The target is a 3-hydroxylacyl-ACP dehydratase from Acidiferrobacter: MGRAEIDGYLPHRGAMRLLAGVRAYDHDTIECLADGHRDPAHPLRARGRLGAACAIEYAAQAMAIHGALCGDGRTPPAGSLLAVRDIRLRVARLDDIEEDLLIHCHCLARDTRGASYRFLVATASSPLVSGRATVQFTALQGRAS

The starting binder was an antibody Fv: VH: QVQLQESGPGLVKPSETLSLTCTVSGFSDPIYHDHWVRQAPGKGLEWLGVINLFGDTNYNTPFTSRLTISVDTSKNQFSLKLSSVTAADTAVYYCARRDSRGNMHWGQGTLVTVSS VL: EIVLTQSPDFQSVTPKEKVTITCRASQSVGSLLHWYQQKPDQSPKLLIKHATELESGIPSRFSGSGSGTDFTLTINSLEAEDAATYYCQQTGSKVGTFGQGTKLEIK

Predicted complex (target, then binder):
């Protein structure tokens, strides 16, 4: 699944669409690819650097796609990242990572109000950032662009 | 190349525990899911369960009370234990690993016979 | 649980012909339906993932179609090496299941 197809599952935010594609998914998991982390124009750069904590936004977008692909057809147009826990950063920043980013999310629980996931952002050879995230689904009237 | 190899006893007595280990070599992807699948002689494939890179497991419904899948990351191994076996558990047992691209890497399979 | 029913159970076919194998799920699995080939005394081999995506290294004569509950594996211009048993598998629930299999033989 490529970037154009992913756009149908995420709020349209231009440069904030961080994922390049979905490589695989099932009921509990999704595997995504990203290749824009070295771009100097990346929207999450601060002072010329893309900090490792930005991996959490990559994971949040993958979680949203997973919900859309495996849900009952009711994908919230936007979800709020309610909490993160057990964050481990193995690097300080992403902008100097030569390889593409792989984003893995595993759904622990889901209901109509939100979902919990474990996630790992890695390269093909090395883990970079891992943690847990809880997303809260926004009411449809509350969607923002 | 990636290789998966099942190991363990080929003969197990009824009521005992079937125990198998899968050893993985040539695999460097930090994202993977490890599966056990079996096939009774002359029958189809039966999925047993999966363990993910975080240690979370899902088991096929008939096996939830008897099946344990575990990992030993220091040895690049994952294991199957199936308790209280009967002749119906006689099968070729396959281990398999799904990588981050969605590719499946399979072991060659090992026949386990449950007999007195 | 989600039951997958394949059709036919067995088919004897002539080389170069088009072969169609179907898989019907008891509940919708979206696109989470995969096809495997298994030759005698060999491990299963993934052919198609996510209903339509050809696995790397698989010949282009294989294709998959369908979504929801009805899926098809097609082999265009059958080769002798395609004699095997074919299984569908769903991963649309926490418990993945396989269809019963379809055995293809070459005349």
């Amino acid at each position: 699944m490529g970037r154009a197809e992913i756009d149908g599952y995420l709020p349209h935010r231009g440069a904030m669409r961080l994922l390049a594609g979905v490589r695989a998914y099932d009921h509990d998991t999704i595997e995504c690819l990203a290749d824009g982390h070295r771009d100097p124009a990346h929207p999450l750069r601060a002072r010329g650097r893309l900090g490792a904590a930005c991996a959490i936004e990559y994971a949040a977008q993958a979680m949203a796609i997973h919900g859309a692909l495996c849900g009952d057809g009711r994908t919230p147009p936007a979800g709020s990242l309610l909490a993160v826990r057990d964050i481990r950063l193995r690097v300080a920043r992403l902008d100097d990572i030569e390889e593409d980013l792989l984003i893995h999310c595993h759904c622990l629980a889901r209901d109509t109000r939100g979902a919990s996931y474990r996630f790992l952002v890695a390269t093909a050879s090395s883990p970079l950032v891992s943690g847990r995230a809880t997303v809260q689904f926004t009411a449809l009237q509350g969607r923002a662009s | 190349q990636v290789q998966l190899q099942e190991s363990g006893p080929g003969l197990v007595k009824p009521s005992e525990t079937l125990s198998l280990t899968c050893t993985v070599s040539g695999f460097s992807d930090p994202i993977y899911h490890d599966h056990w699948v079996r096939q009774a002689p002359g029958k189809g494939l039966e999925w047993l369960g999966v363990i993910n890179l975080f240690g979370d497991t899902n088991y096929n419904t008939p096996f939830t009370s008897r099946l344990t899948i575990s990992v030993d990351t220091s040895k690049n191994q994952f294991s199957l234990k199936l308790s209280s076996v009967t002749a119906a558990d006689t099968a070729v047992y396959y281990c398999a690993r799904r990588d981050s691209r969605g590719n499946m890497h399979w072991g060659q399979g090992t026949l386990v016979t449950v007999s007195s | 649980e989600i039951v997958l029913t394949q059709s036919p159970d067995f088919q004897s076919v002539t080389p170069k012909e088009k072969v169609t194998i179907t898989c019907r799920a008891s509940q919708s699995v979206g696109s989470l339906l995969h096809w495997y080939q298994q030759k005698p005394d060999q491990s299963p081999k993934l052919l198609i993932k996510h209903a339509t995506e050809l696995e790397s290294g698989i010949p282009s004569r294989f294709s998959g179609s369908g979504s929801g509950t009805d899926f098809t594996l097609t082999i265009n211009s059958l080769e002798a090496e395609d004699a095997a048993t074919y299984y569908c598998q769903q991963t649309g629930s926490k418990v993945g299941t396989f269809g019963q299999g379809t055995k293809l033989e070459i005349k």

Binder residues carry H: for the heavy chain or L: for the light chain, and target residues have no prefix. Numbering runs sequentially along each chain, with no antibody scheme applied. All the complexes here were modeled, and every binding outcome is a prediction drawn from them, not a measurement.

The site lay mostly on target strands and their adjoining loops. The light chain and the heavy chain's third loop met the stretch from R23 to T29, which includes the acidic D26 and D28. The first two heavy loops reached across E31, L102, H104, H106 and R118 to L120, out to A124 and S125. The starting binder served as the first lead.

The first design carried L:K49W, at a framework lysine that only grazed R23. As long as this edit was included, the binder was predicted to underperform the current lead by a wide margin. The complex could not be modeled reliably, leaving no new contacts to read. Tryptophan may have been too bulky next to L:H50, which lay against the target.

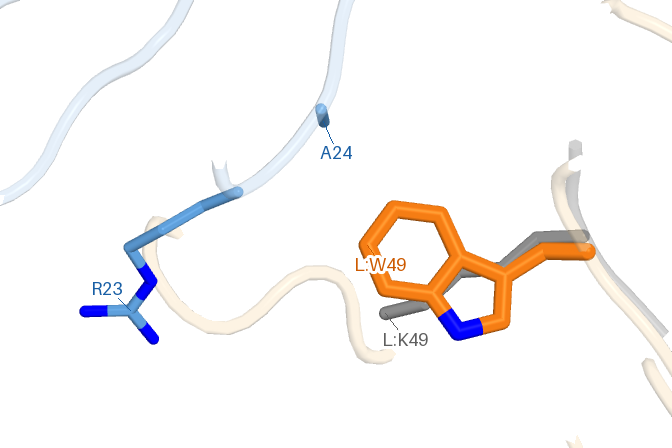
L:K49W near R23 and A24, with the old side chain in gray, the new one in orange and target residues in blue. The close-ups each come from a single predicted structure, whose polar contacts are dashed; a bond that most other predictions lack is treated as absent in the text.

L:K94R changed a lysine in the third light loop that rested against H27 and formed a salt bridge with D28. Under this edit, predicted binding was essentially unaffected, and the lysine stayed. Arginine kept the salt bridge and lay against both H27 and D28, suggesting that either positive side chain could serve.

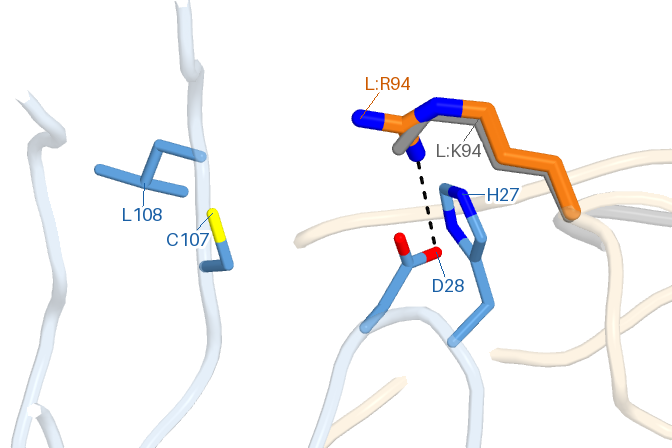
L:K94R with target residues H27, D28, C107 and L108.

H:F54E replaced a phenylalanine in the second heavy loop that sat against H104, H106, R118 and F119. In the model, the edit rendered the binder far less sticky toward the target, and it was dropped. No dependable binding arrangement emerged. A broad aromatic ring can cover several neighboring residues, and glutamate probably gave up that coverage while bringing a charge that is costly to bury.

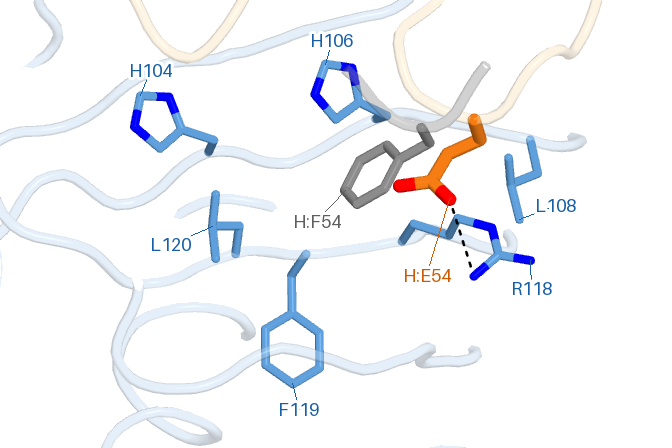
H:F54E with target residues H104, H106, R118 and F119.

L:G92T added a side chain in the third light loop, where glycine had just brushed H27. The variant seemed, by prediction, to bind far less strongly than the current lead, so glycine remained. Its placement on the target was too uncertain to interpret. Glycine permits backbone shapes that branched threonine resists, so the edit may have distorted the loop holding L:T91 and L:K94 against the target.

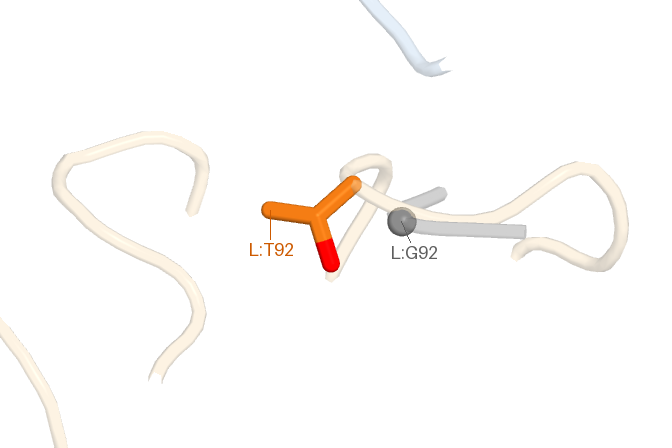
L:G92T, with no target residue near enough to be drawn.

L:L32M swapped a leucine in the first light loop that leaned on Y25 and D26. With this edit included, the binder was expected to outbind the current lead by a large margin, and it took over as lead. Methionine kept both contacts and also reached L69 and C70 on a target helix, while L:T91 settled against D26. Its longer, unbranched side chain likely filled space that leucine could not reach.

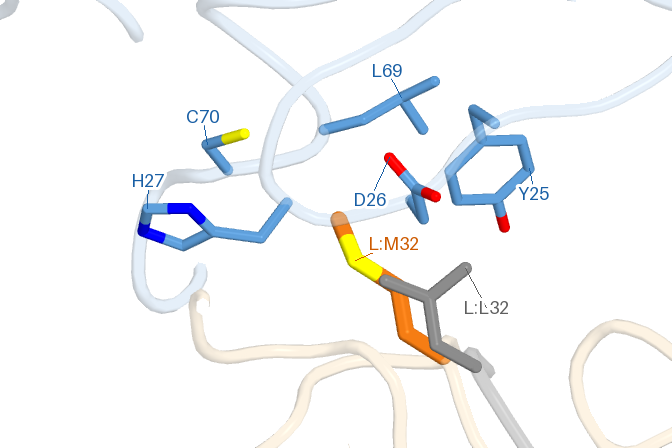
L:L32M with target residues Y25, D26, H27, L69 and C70.

On that background, H:P30I replaced a proline in the first heavy loop that touched A124. Under the edit, computed binding was better, and it was carried forward. Isoleucine lay against A122, S125, S126 and P127, and its backbone formed a hydrogen bond with the backbone of A124. Proline restricts the chain and lacks an amide hydrogen, so freeing the backbone may have mattered alongside the wider side-chain contact.

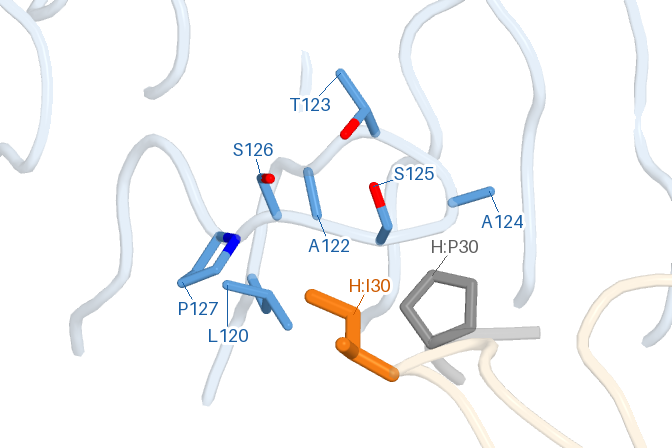
H:P30I with target residues L120 and A122 through P127.

H:R101W altered an arginine in the third heavy loop that pressed against R23, placing two positive charges close together. The edit left the modeled binder no more or less sticky, and it was not kept. Tryptophan still lay against R23, now without the like charge. The contacts did not explain why that brought no benefit, though the repulsion may have been mild to begin with.

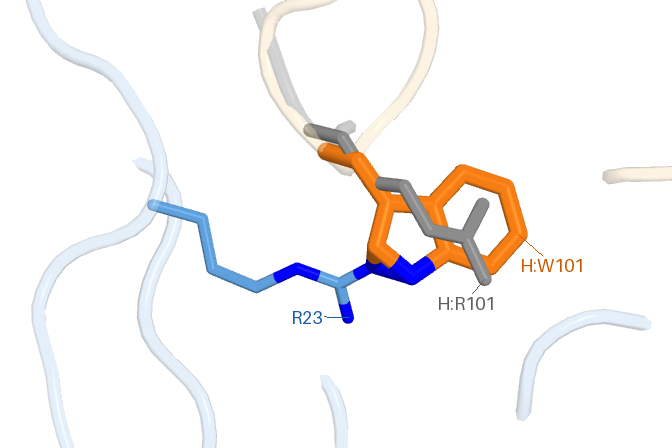
H:R101W beside target residue R23.

H:D56I replaced an aspartate in the second heavy loop that made a salt bridge with R118. This variant appeared in the model to bind more strongly than the current lead and became the new one. The salt bridge was gone, but isoleucine rested on H106, and H:N52 also packed against that histidine. An exposed salt bridge can be worth little, and an uncharged residue may have suited the surface around H106 better.

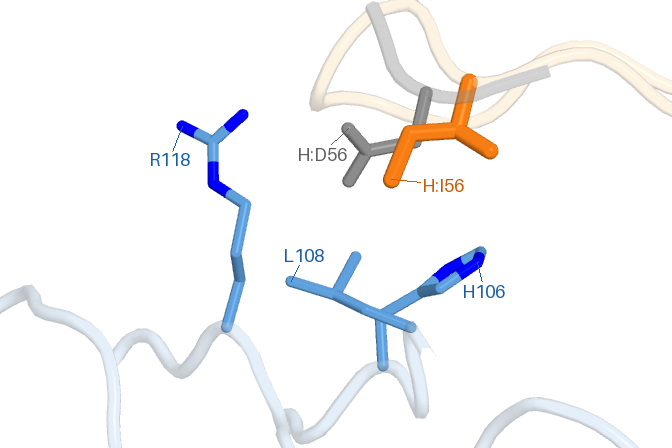
H:D56I with target residues H106, L108 and R118.

H:I30L revisited the isoleucine that touched A122 and S125 to P127 and bonded through its backbone to A124. With leucine in place, the binder was predicted to track the current lead closely, so isoleucine stayed. Leucine retained the backbone bond and touched L120, S125 and P127, while elsewhere L:S31 lost its hydrogen bond to Y25. Both aliphatic residues apparently fitted this target loop.

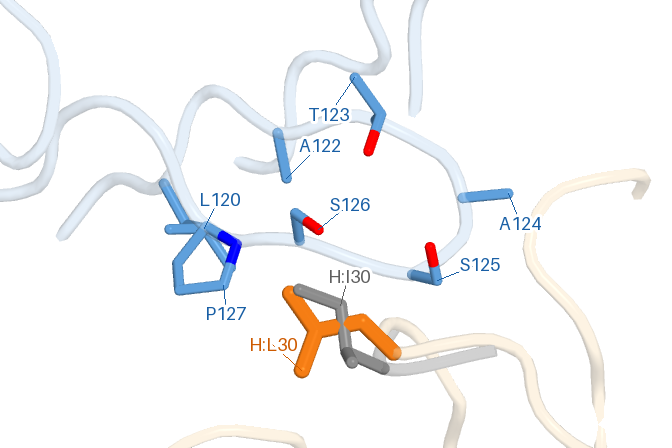
H:I30L with target residues L120 and A122 through P127.

L:S31I changed that serine in the first light loop, which was hydrogen-bonded to Y25 in the current lead. Under this edit, modeled binding was about the same, and serine was retained. Isoleucine lay against Y25 instead of bonding to it. Either the two interactions were of similar value or neither contributed much.

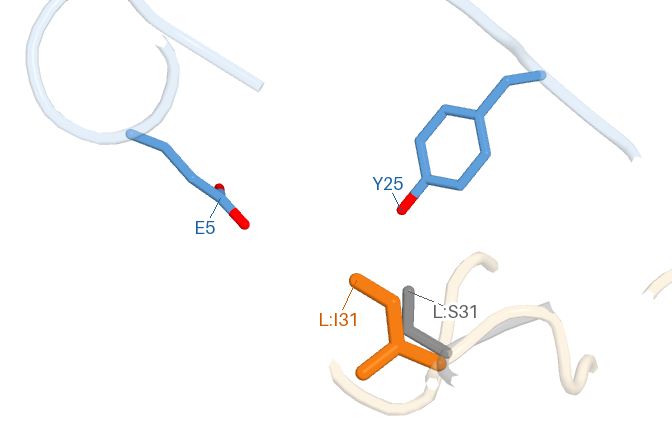
L:S31I with target residues E5 and Y25.

H:S28N edited a serine in the first heavy loop that only skimmed A124 and S125. The edit made no real difference to the binder's predicted stickiness and was set aside. Asparagine stayed just as marginal to those two residues, probably too far out on the rim to matter.

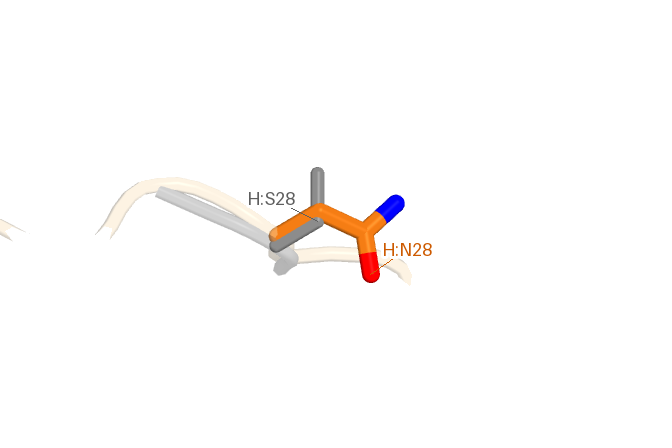
H:S28N, with no target residue near enough to be drawn.

L:H50F replaced a histidine in the second light loop that lay on A24 and Y25 and hydrogen-bonded to the Y25 backbone. The variant seemed, as computed, to bind about as strongly as the current lead, which kept its histidine. Phenylalanine held the packing but not the bond. Elsewhere, H:I31 and H:S100 gained contact with E31, while L:S31 lost its bond to Y25 and L:M32 lost touch with L69. The ring may have been the useful feature, or the gains and losses may have canceled.

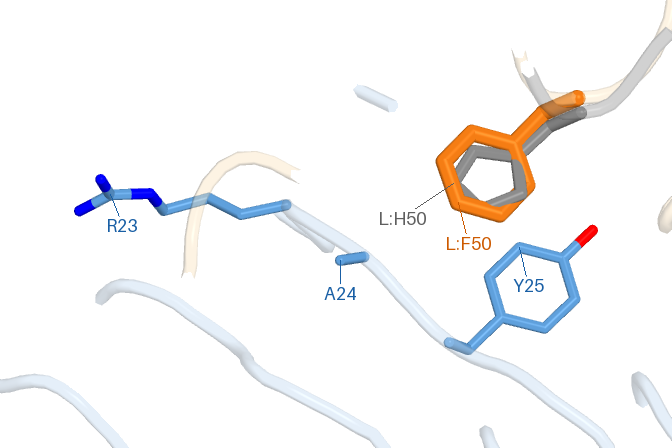
L:H50F with target residues R23, A24 and Y25.

L:K94Y returned to the lysine paired with D28. As long as tyrosine sat there, the binder was expected to underperform the current lead, and the edit was dropped. Tyrosine made only glancing contact with H27 and D28. Also lost were the packing of H:N52 on H106 and the hydrogen bonds from H:S100 to R23 and from L:S31 to Y25. Since arginine had been tolerated here, losing the positive charge was the likeliest cause.

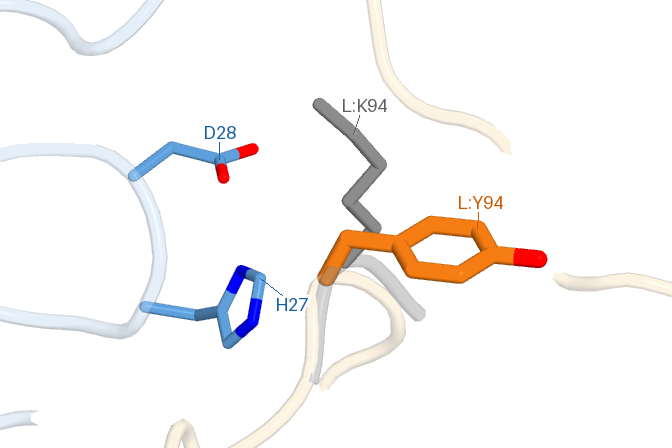
L:K94Y with target residues H27 and D28.

H:I56S shrank the isoleucine resting on H106. Under this edit, predicted binding was largely unchanged, and isoleucine remained. Serine formed a hydrogen bond to H106 while H:N52 lost its own, and the contacts of H:F54 with F119 and H:S100 with R23 also disappeared. Because a small polar residue matched isoleucine, the earlier gain probably came from shedding aspartate's charge or engaging H106, more than from hydrophobicity itself.

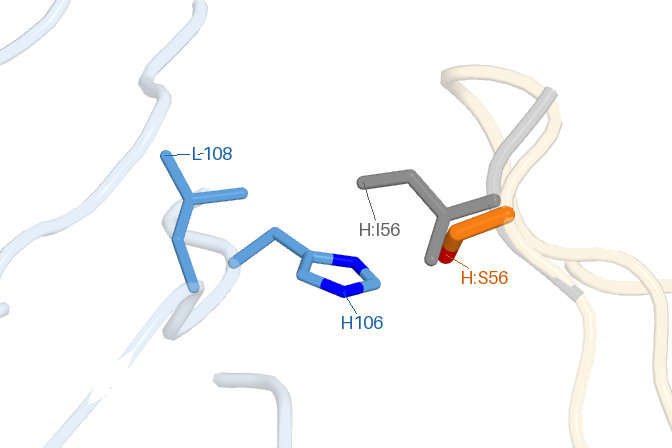
H:I56S with target residues H106 and L108.

The best design overall combined L:L32M, H:P30I and H:D56I. Its interface was modeled with confidence, and it was predicted to bind far better than the starting binder.

Its sequence was: VH: QVQLQESGPGLVKPSETLSLTCTVSGFSDIIYHDHWVRQAPGKGLEWLGVINLFGITNYNTPFTSRLTISVDTSKNQFSLKLSSVTAADTAVYYCARRDSRGNMHWGQGTLVTVSS VL: EIVLTQSPDFQSVTPKEKVTITCRASQSVGSMLHWYQQKPDQSPKLLIKHATELESGIPSRFSGSGSGTDFTLTINSLEAEDAATYYCQQTGSKVGTFGQGTKLEIK

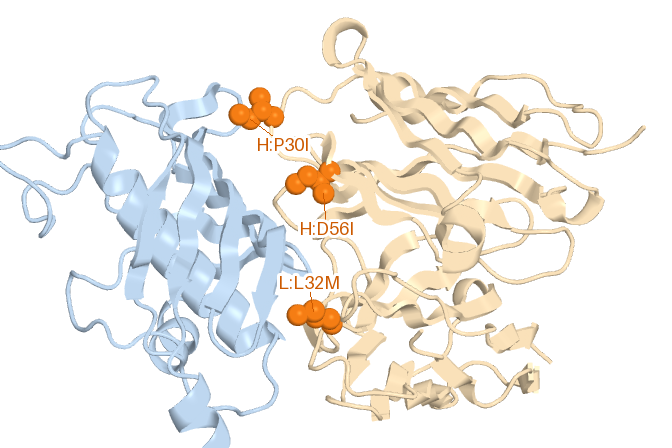
The whole final complex, with the target in pale blue, the binder in pale orange and the side chains of L:L32M, H:P30I and H:D56I as orange spheres.

For this target, the predictions favor close packing on three patches. At L:32, they favor a long, flexible methionine that spans from Y25 and D26 to L69 and C70. At H:30, they favor isoleucine or leucine against the loop around S125, with a backbone hydrogen bond to A124. Over H104 and H106, they favor keeping the aromatic H:F54, joined at H:56 by an uncharged residue that engages H106, either isoleucine or serine. Alongside this packing, L:94 should stay positive, as lysine or arginine, to pair with D28.

H:28, H:101, L:31 and L:50 each tolerated the one alternative tried, with no predicted gain. The predictions argue against proline at H:30, acidic residues at H:54 or H:56, and tyrosine at L:94. They also argue strongly against tryptophan at L:49 and threonine at L:92, so a residue that scarcely meets the target should not be assumed free to change.